Designing a minibinder for 60S acidic ribosomal protein P3

How does a small helical protein grip a surface made mostly of beta strands? This site on 60S acidic ribosomal protein P3, from a flowering plant, mixes greasy valines and leucine with polar and positively charged side chains. A binder has to cover the former without leaving the latter short of partners or water.

Target sequence: MGVYTFVCRSSGDEWTAKQLKGELEASAATPYELQRRLVAAASAADSAAGVQSSFAMVSPSSAVFQVRLLPIPSPP

Starting binder, 83 residues: SREEDLESIRDLLEYMPKEIKKPKDALRLLLFIFSNHAIDDVKYVIKKVKPENKELEKVFKELEGAKSMEEAIEIIRRWRKKQ

Structure prediction before any mutation:
Amino acid sequence: MGVYTFVCRSSGDEWTAKQLKGELEASAATPYELQRRLVAAASAADSAAGVQSSFAMVSPSSAVFQVRLLPIPSPP
Amino acid sequence: SREEDLESIRDLLEYMPKEIKKPKDALRLLLFIFSNHAIDDVKYVIKKVKPENKELEKVFKELEGAKSMEEAIEIIRRWRKKQ
Repeated sequence: MGVYTFVCRSSGDEWTAKQLKGELEASAATPYELQRRLVAAASAADSAAGVQSSFAMVSPSSAVFQVRLLPIPSPP
Repeated sequence: SREEDLESIRDLLEYMPKEIKKPKDALRLLLFIFSNHAIDDVKYVIKKVKPENKELEKVFKELEGAKSMEEAIEIIRRWRKKQ
């Protein structure tokens, strides 16, 4: 049920990301791999039945990435 | 949840004036926000967030009146042209 928002930046051949108002972070060589690592980090921090995510460049060297964790059905 | 959606919108809107200096980059962030959240939720948060910049305050005030994503995009495009 969580929404995780990340600010991503590129420098050289590396992309880094940090969570807005949170502690999650990751780095990777490509934005594709960065996104995969951020989804894994968010999923480890909060249980989910599925994931929706969105990525957009804001400038040539920065982006925003948002992960929505879909809730697990209510327990009995 | 709606609360988590609203918090996410607030975080992005507070991030914009701190880290984004170019109007075109602010426009891209605004489009991201409107694309990933319900327009009514974005408008609700815009009413609650006081931007540090007088020009951004004017943009937010106009966006409060938008009835659709298309109308919000037109408002943002007009401000981009002023830059």

All structures here are computed, and the binding verdicts rest on those predictions rather than on measurements. Each design makes substitutions in the running best, initially the starting binder.

Design 1. Problem: Would Asp25Tyr with Ile73Leu give a better binder? Solution: Yes, a better one is predicted, and both substitutions carry forward. Binder Asp25 lies against target Val58 and Ser59, and the larger tyrosine also reaches Pro60. Position 73 has no consistent target contact before or after. The ring may add useful packing, but neither substitution is tested alone.

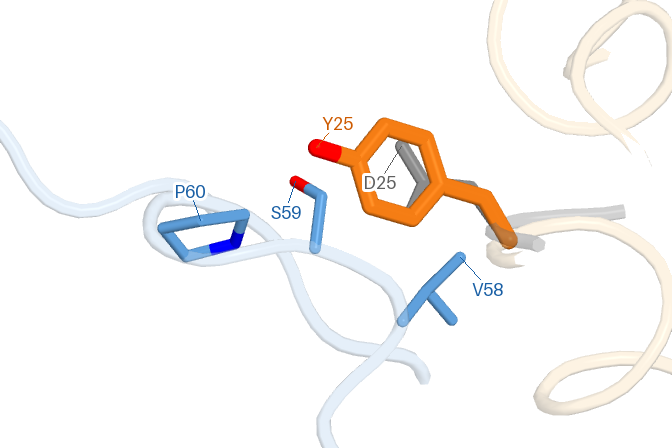
Asp25Tyr beside target Val58, Ser59 and Pro60, with the old side chain gray, the new one orange and target residues blue. These views use one predicted model apiece and draw its polar contacts as dashes; the text goes by what most predictions agree on, which may be fewer bonds.

Design 2. Problem: Is Ser8Ala with His37Phe an improvement or a regression? Solution: A predicted regression, so the running best stands. Binder Ser8 hydrogen-bonds to target Thr5 and Gln66, whereas alanine only grazes Thr5. Binder His37 also hydrogen-bonds to target Gln66, where phenylalanine merely packs. Depriving that glutamine of both partners may be the cost.

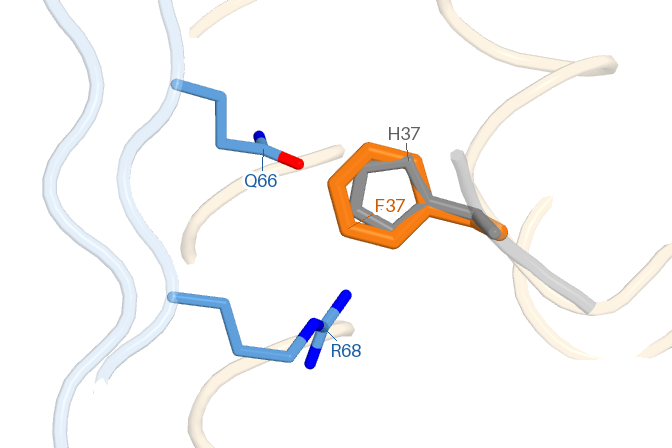
His37Phe beside target Gln66 and Arg68.

Design 3. Problem: With Leu12Met and Glu19Asp, does the binder become less sticky? Solution: Yes, far less by prediction, and both are dropped. Binder Leu12 nestles among target Thr5, Leu20 and Val64, while binder Glu19 forms a salt bridge with target Arg9 and touches Val58. The variant cannot be placed reliably on the target, so there are no new contacts to explain the loss.

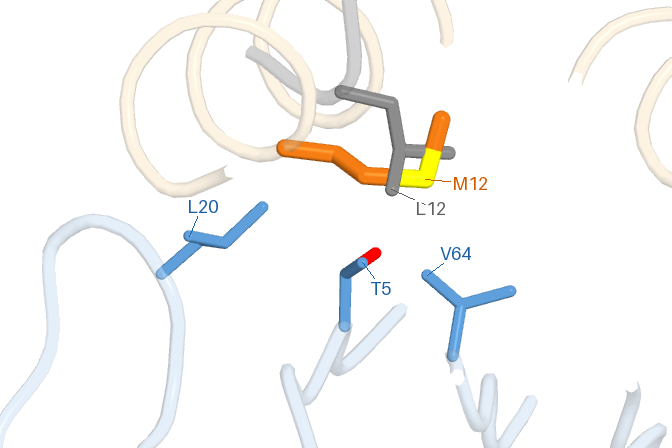
Leu12Met, overlaid on the earlier design's pose, beside target Thr5, Leu20 and Val64.

Design 4. Problem: Is Glu57Ala with Ala72Gly likely to gain or lose affinity? Solution: It is expected to lose affinity and is set aside. Neither position keeps a hold on the target, before or after, so contacts offer no explanation. Glycine may loosen the binder's fifth helix.

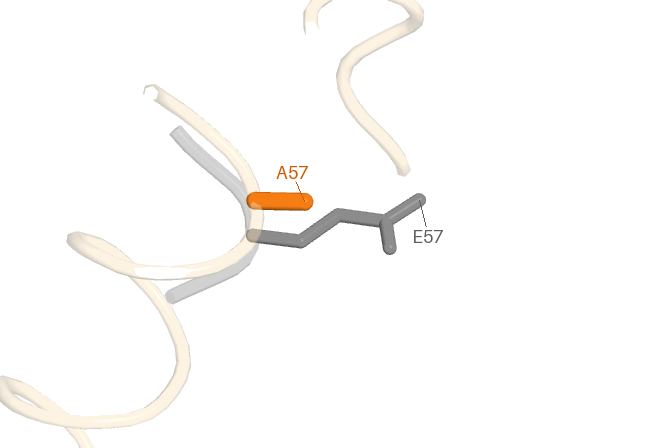
Glu57Ala, with no target residue near enough to draw.

Design 5. Problem: Would ordering Glu7Gln with Phe32Tyr give a better binder? Solution: No, a worse one is predicted, and neither stays. Position 7 brushes target Lys21 either way. Binder Phe32 spreads across target Ser54, Phe55, Ala56, Val64 and Gln66. Tyrosine adds hydrogen bonds to the backbone of target Ser54 and Gln66 but loses Phe55. Those bonds may not repay the cost of taking a hydroxyl out of water.

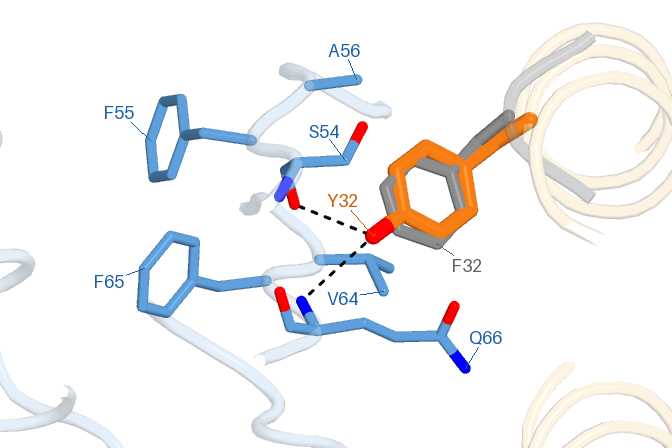
Phe32Tyr among target Ser54, Phe55, Ala56, Val64, Phe65 and Gln66.

Design 6. Problem: For binding, is Pro17Ile an improvement or a regression? Solution: A large predicted improvement, making this the running best. Neither side chain steadily touches the target, and binder Glu19 even loses its salt bridge to target Arg9. The contacts do not explain the gain. Proline lacks the backbone hydrogen that helices use for bonding, so replacing it may help the first helix settle.

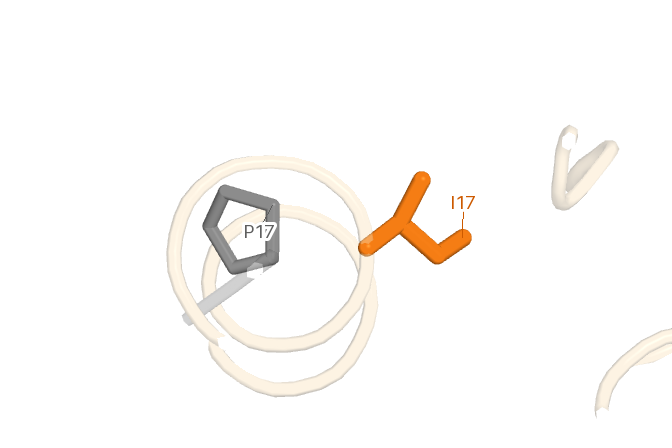
Pro17Ile, with no target residue within drawing range.

Design 7. Problem: Do Glu4Gln, Arg28Lys and His37Arg make the binder less sticky? Solution: Yes, less sticky in the model, so none is kept. Binder Gln4 turns a faint touch into a hydrogen bond to target Met1's backbone. Binder Lys28 keeps target Val58 and adds a bond to Met57's backbone. Binder Arg37 retains histidine's bond to target Gln66 but loses Arg68. Elsewhere, binder Leu12, Phe32 and Asn36 lose contacts with target Leu20, Gln66 and Arg68, respectively, which may outweigh the gains.

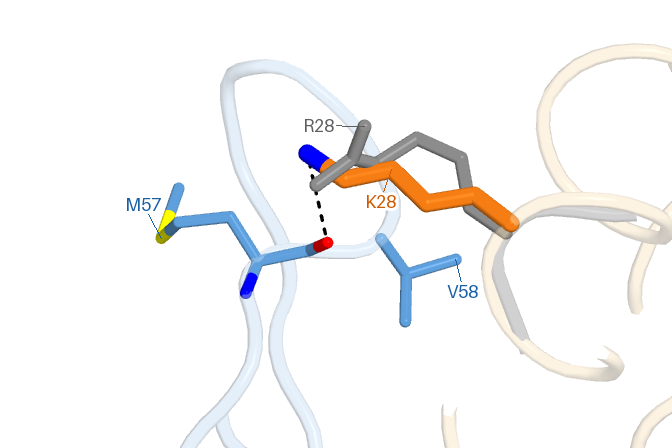
Arg28Lys beside target Met57 and Val58.

Design 8. Problem: Are Glu4His, Asp11Asn and Phe32Asp likely to raise or lower affinity? Solution: Predicted affinity falls sharply, and all are discarded. Previously, binder Glu4 skims the target's first residues, Asp11 pairs with target Lys21, and Phe32 covers target Ala56, Val64 and their neighbours. No trustworthy arrangement emerges for the variant. A charge replacing the ring is a plausible culprit, though it is not isolated.

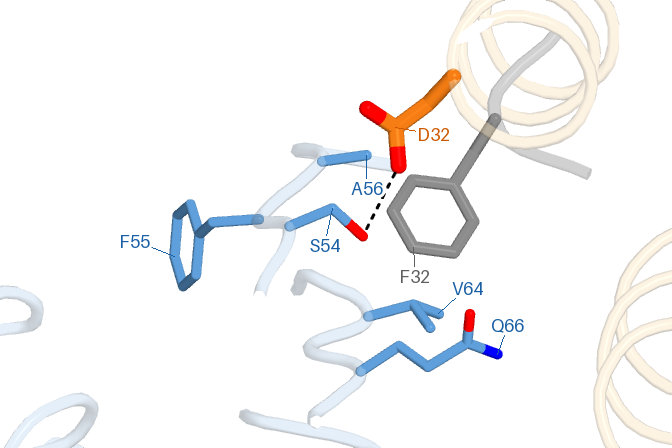
Phe32Asp with target Ser54, Phe55, Ala56, Val64 and Gln66.

Design 9. Problem: Would Leu12Ile give a better binder? Solution: No, an equivalent one by prediction, so leucine stays. Isoleucine keeps target Thr5 but gives up Leu20, and binder Leu29 slips off target Val58. The site appears to tolerate this reshaped hydrophobic side chain.

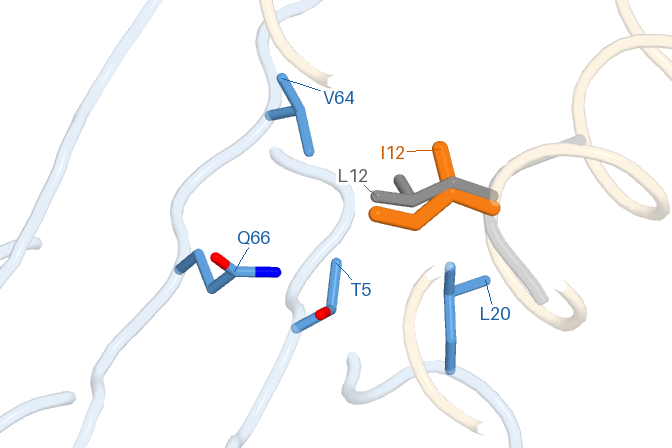
Leu12Ile among target Thr5, Leu20, Val64 and Gln66.

Design 10. Problem: Is Arg28Asn a step forward or back? Solution: Neither, as modelled binding is on par, and arginine remains. Both side chains rest on target Val58, and asparagine also hydrogen-bonds to its backbone. Meanwhile, binder His37 loses its bond to target Arg68, perhaps an even trade.

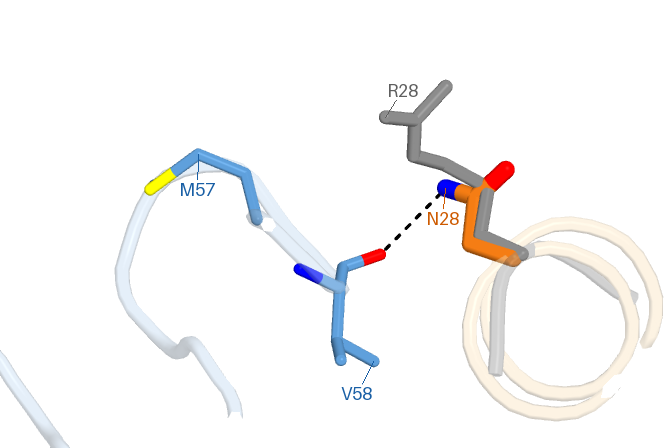
Arg28Asn beside target Met57 and Val58.

Design 11. Problem: With Asn53Asp, does the binder become less sticky? Solution: No, it is computed to be about as sticky, and the running best stands. Neither residue in this binder loop steadily engages the target. The bond from binder His37 to target Arg68 disappears again, apparently at little cost.

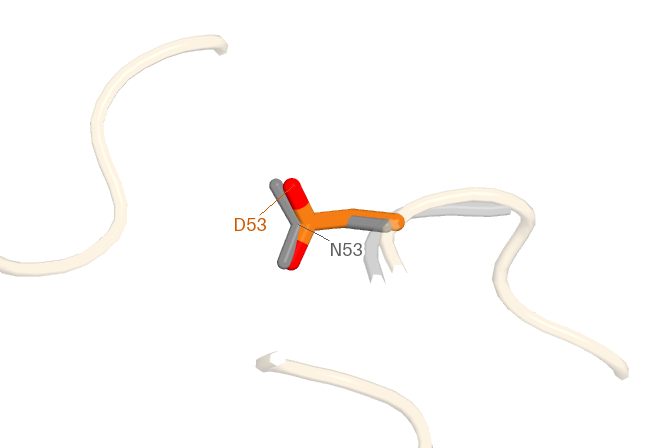
Asn53Asp, with no target residue close enough to show.

Design 12. Problem: Is a design with Lys18Glu, Tyr25Asp and Glu64Met likely to gain or lose affinity? Solution: Likely neither, since predicted affinity holds, and it is not adopted. Positions 18 and 64 stay out of regular contact. Binder Asp25 keeps target Val58 and Ser59 but loses Pro60, while binder Arg28 gains a bond to target Val58's backbone. The tyrosine therefore looks dispensable in this combination.

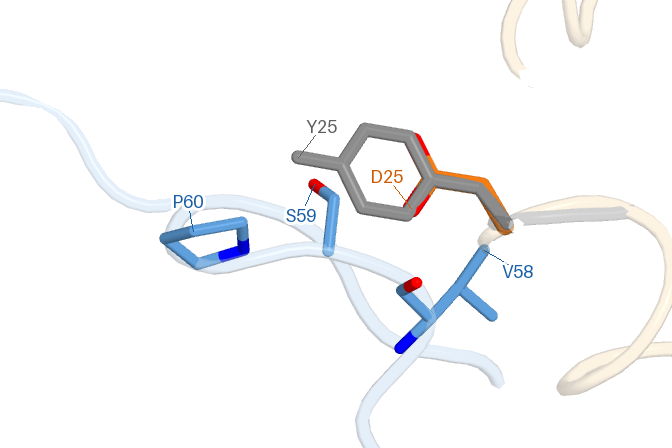
Tyr25Asp beside target Val58, Ser59 and Pro60.

Design 13. Problem: Would ordering Ile20Leu give a better binder? Solution: No, a comparable one is expected, so isoleucine remains. From this binder loop, leucine settles against target Val58, which isoleucine only brushes. Closer packing here seems to add little.

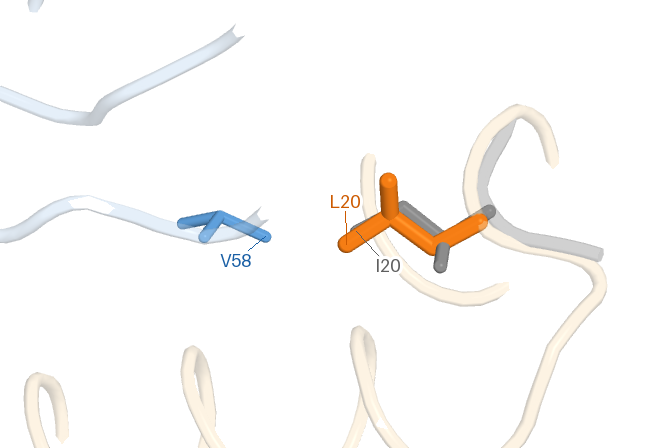
Ile20Leu beside target Val58.

Design 14. Problem: Is Asp11His an improvement or a regression? Solution: Neither, with predicted binding about level, so aspartate stays. Histidine still lies against target Leu20 and Lys21, but that lysine loses its salt bridges to binder positions 11 and 14. Binder Arg28 gains a bond to target Val58's backbone. Either that compensates, or the charge pairs contribute little.

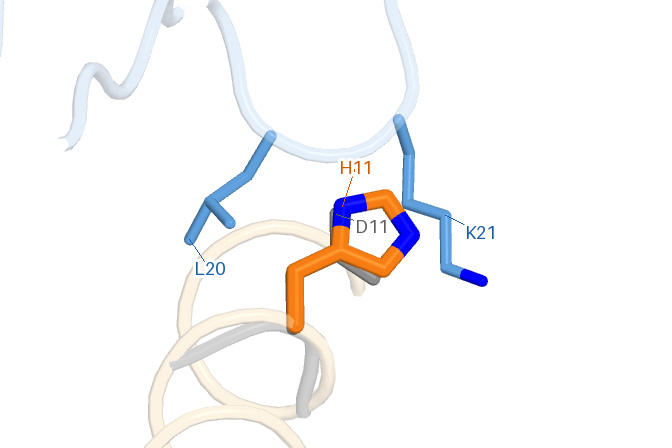
Asp11His beside target Leu20 and Lys21.

Design 15. Problem: Do Ser8Ala, Leu29Val and Lys82Gln make the binder less sticky? Solution: No, it is predicted to be stickier and becomes the running best. Binder Ala8 trades hydrogen bonds with target Thr5 and Gln66 for packing against Val3. Binder Val29 keeps target Val58 but releases Val64, which binder Leu12 now reaches, and binder Phe32 gains target Phe65. Position 82 has no lasting contact either way. Binder Tyr15 and His37 lose bonds to target Arg9 and Arg68, respectively. Smaller side chains may let the larger hydrophobic ones seat better, though no single substitution can claim the credit.

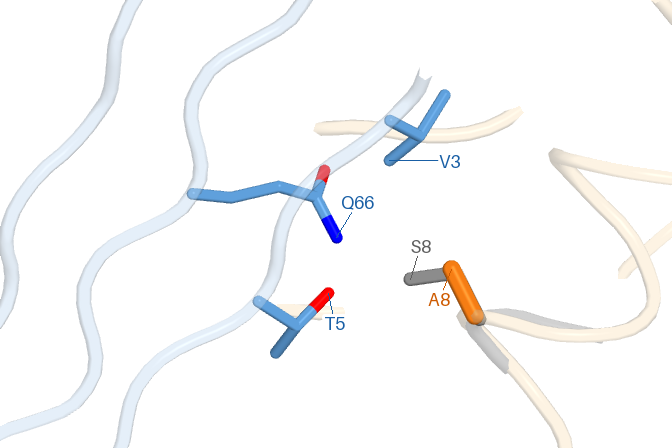
Ser8Ala beside target Val3, Thr5 and Gln66.

Design 16. Problem: Are Pro23Ile, Ser35Lys and Gln82Lys likely to raise or lower affinity? Solution: A large loss is predicted, and none carries forward. These positions make no stable target contact in either form, yet binder Leu12 loses target Val64 and binder Phe32 loses target Phe65. The effect may be indirect, perhaps through a shift of the second helix, which holds positions 23 and 35.

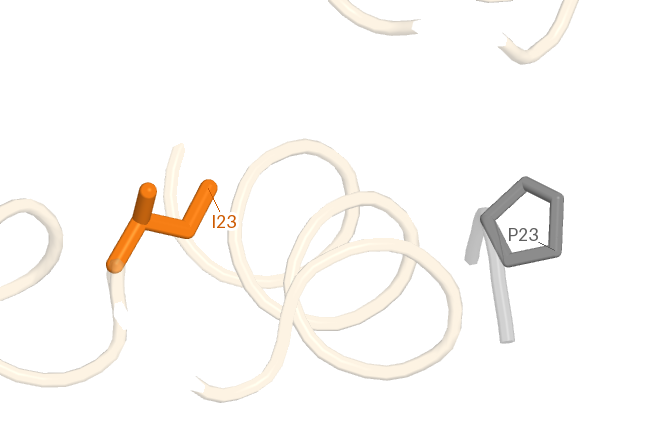
Pro23Ile, with the old binder overlaid on the new pose and no target residue near enough to draw.

The overall best is design 15, predicted to bind far better than the start, with a confidently modelled interface. It carries Ser8Ala, Pro17Ile, Asp25Tyr, Leu29Val, Ile73Leu and Lys82Gln.

Final sequence: SREEDLEAIRDLLEYMIKEIKKPKYALRVLLFIFSNHAIDDVKYVIKKVKPENKELEKVFKELEGAKSMEEALEIIRRWRKQQ

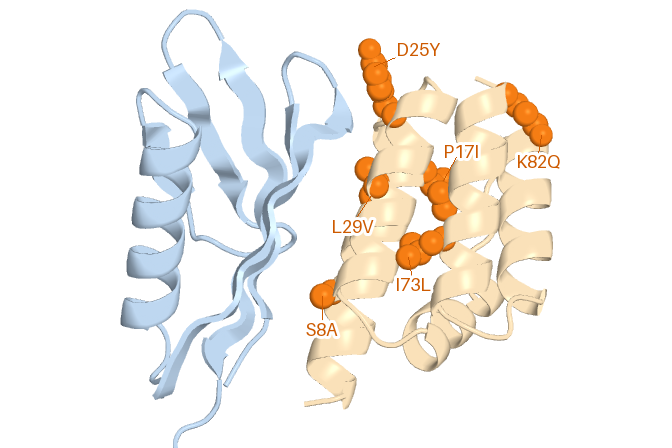
The final complex, with the target pale blue, the binder pale orange and side chains that differ from the start as orange spheres.

So what does this target want? The predictions favor hydrophobic packing from the binder's first two helices. Binder Phe32 covers the patch around target Ala56 and Val64. Binder Leu12, for which isoleucine can stand in, meets target Thr5, Leu20 and Val64, while binder Tyr15 covers target Val7 and Leu20. Binder positions 25, 28 and 29 gather around target Val58 and accept some variety. Small side chains at 8 and 29 are favored in combination with Gln82, and the clearest single gain is isoleucine for proline at 17, away from direct contact.

The favored design also keeps polar partners: binder Asn36 and His37 for target Ser54 and Gln66, and acidic residues for target Arg68 and Lys21, though the lysine's salt bridges look replaceable. The predictions caution against tyrosine or aspartate at binder position 32, methionine at 12, replacing His37, and disturbing the helices at 23, 35 or 72, although each warning comes from substitutions made alongside others.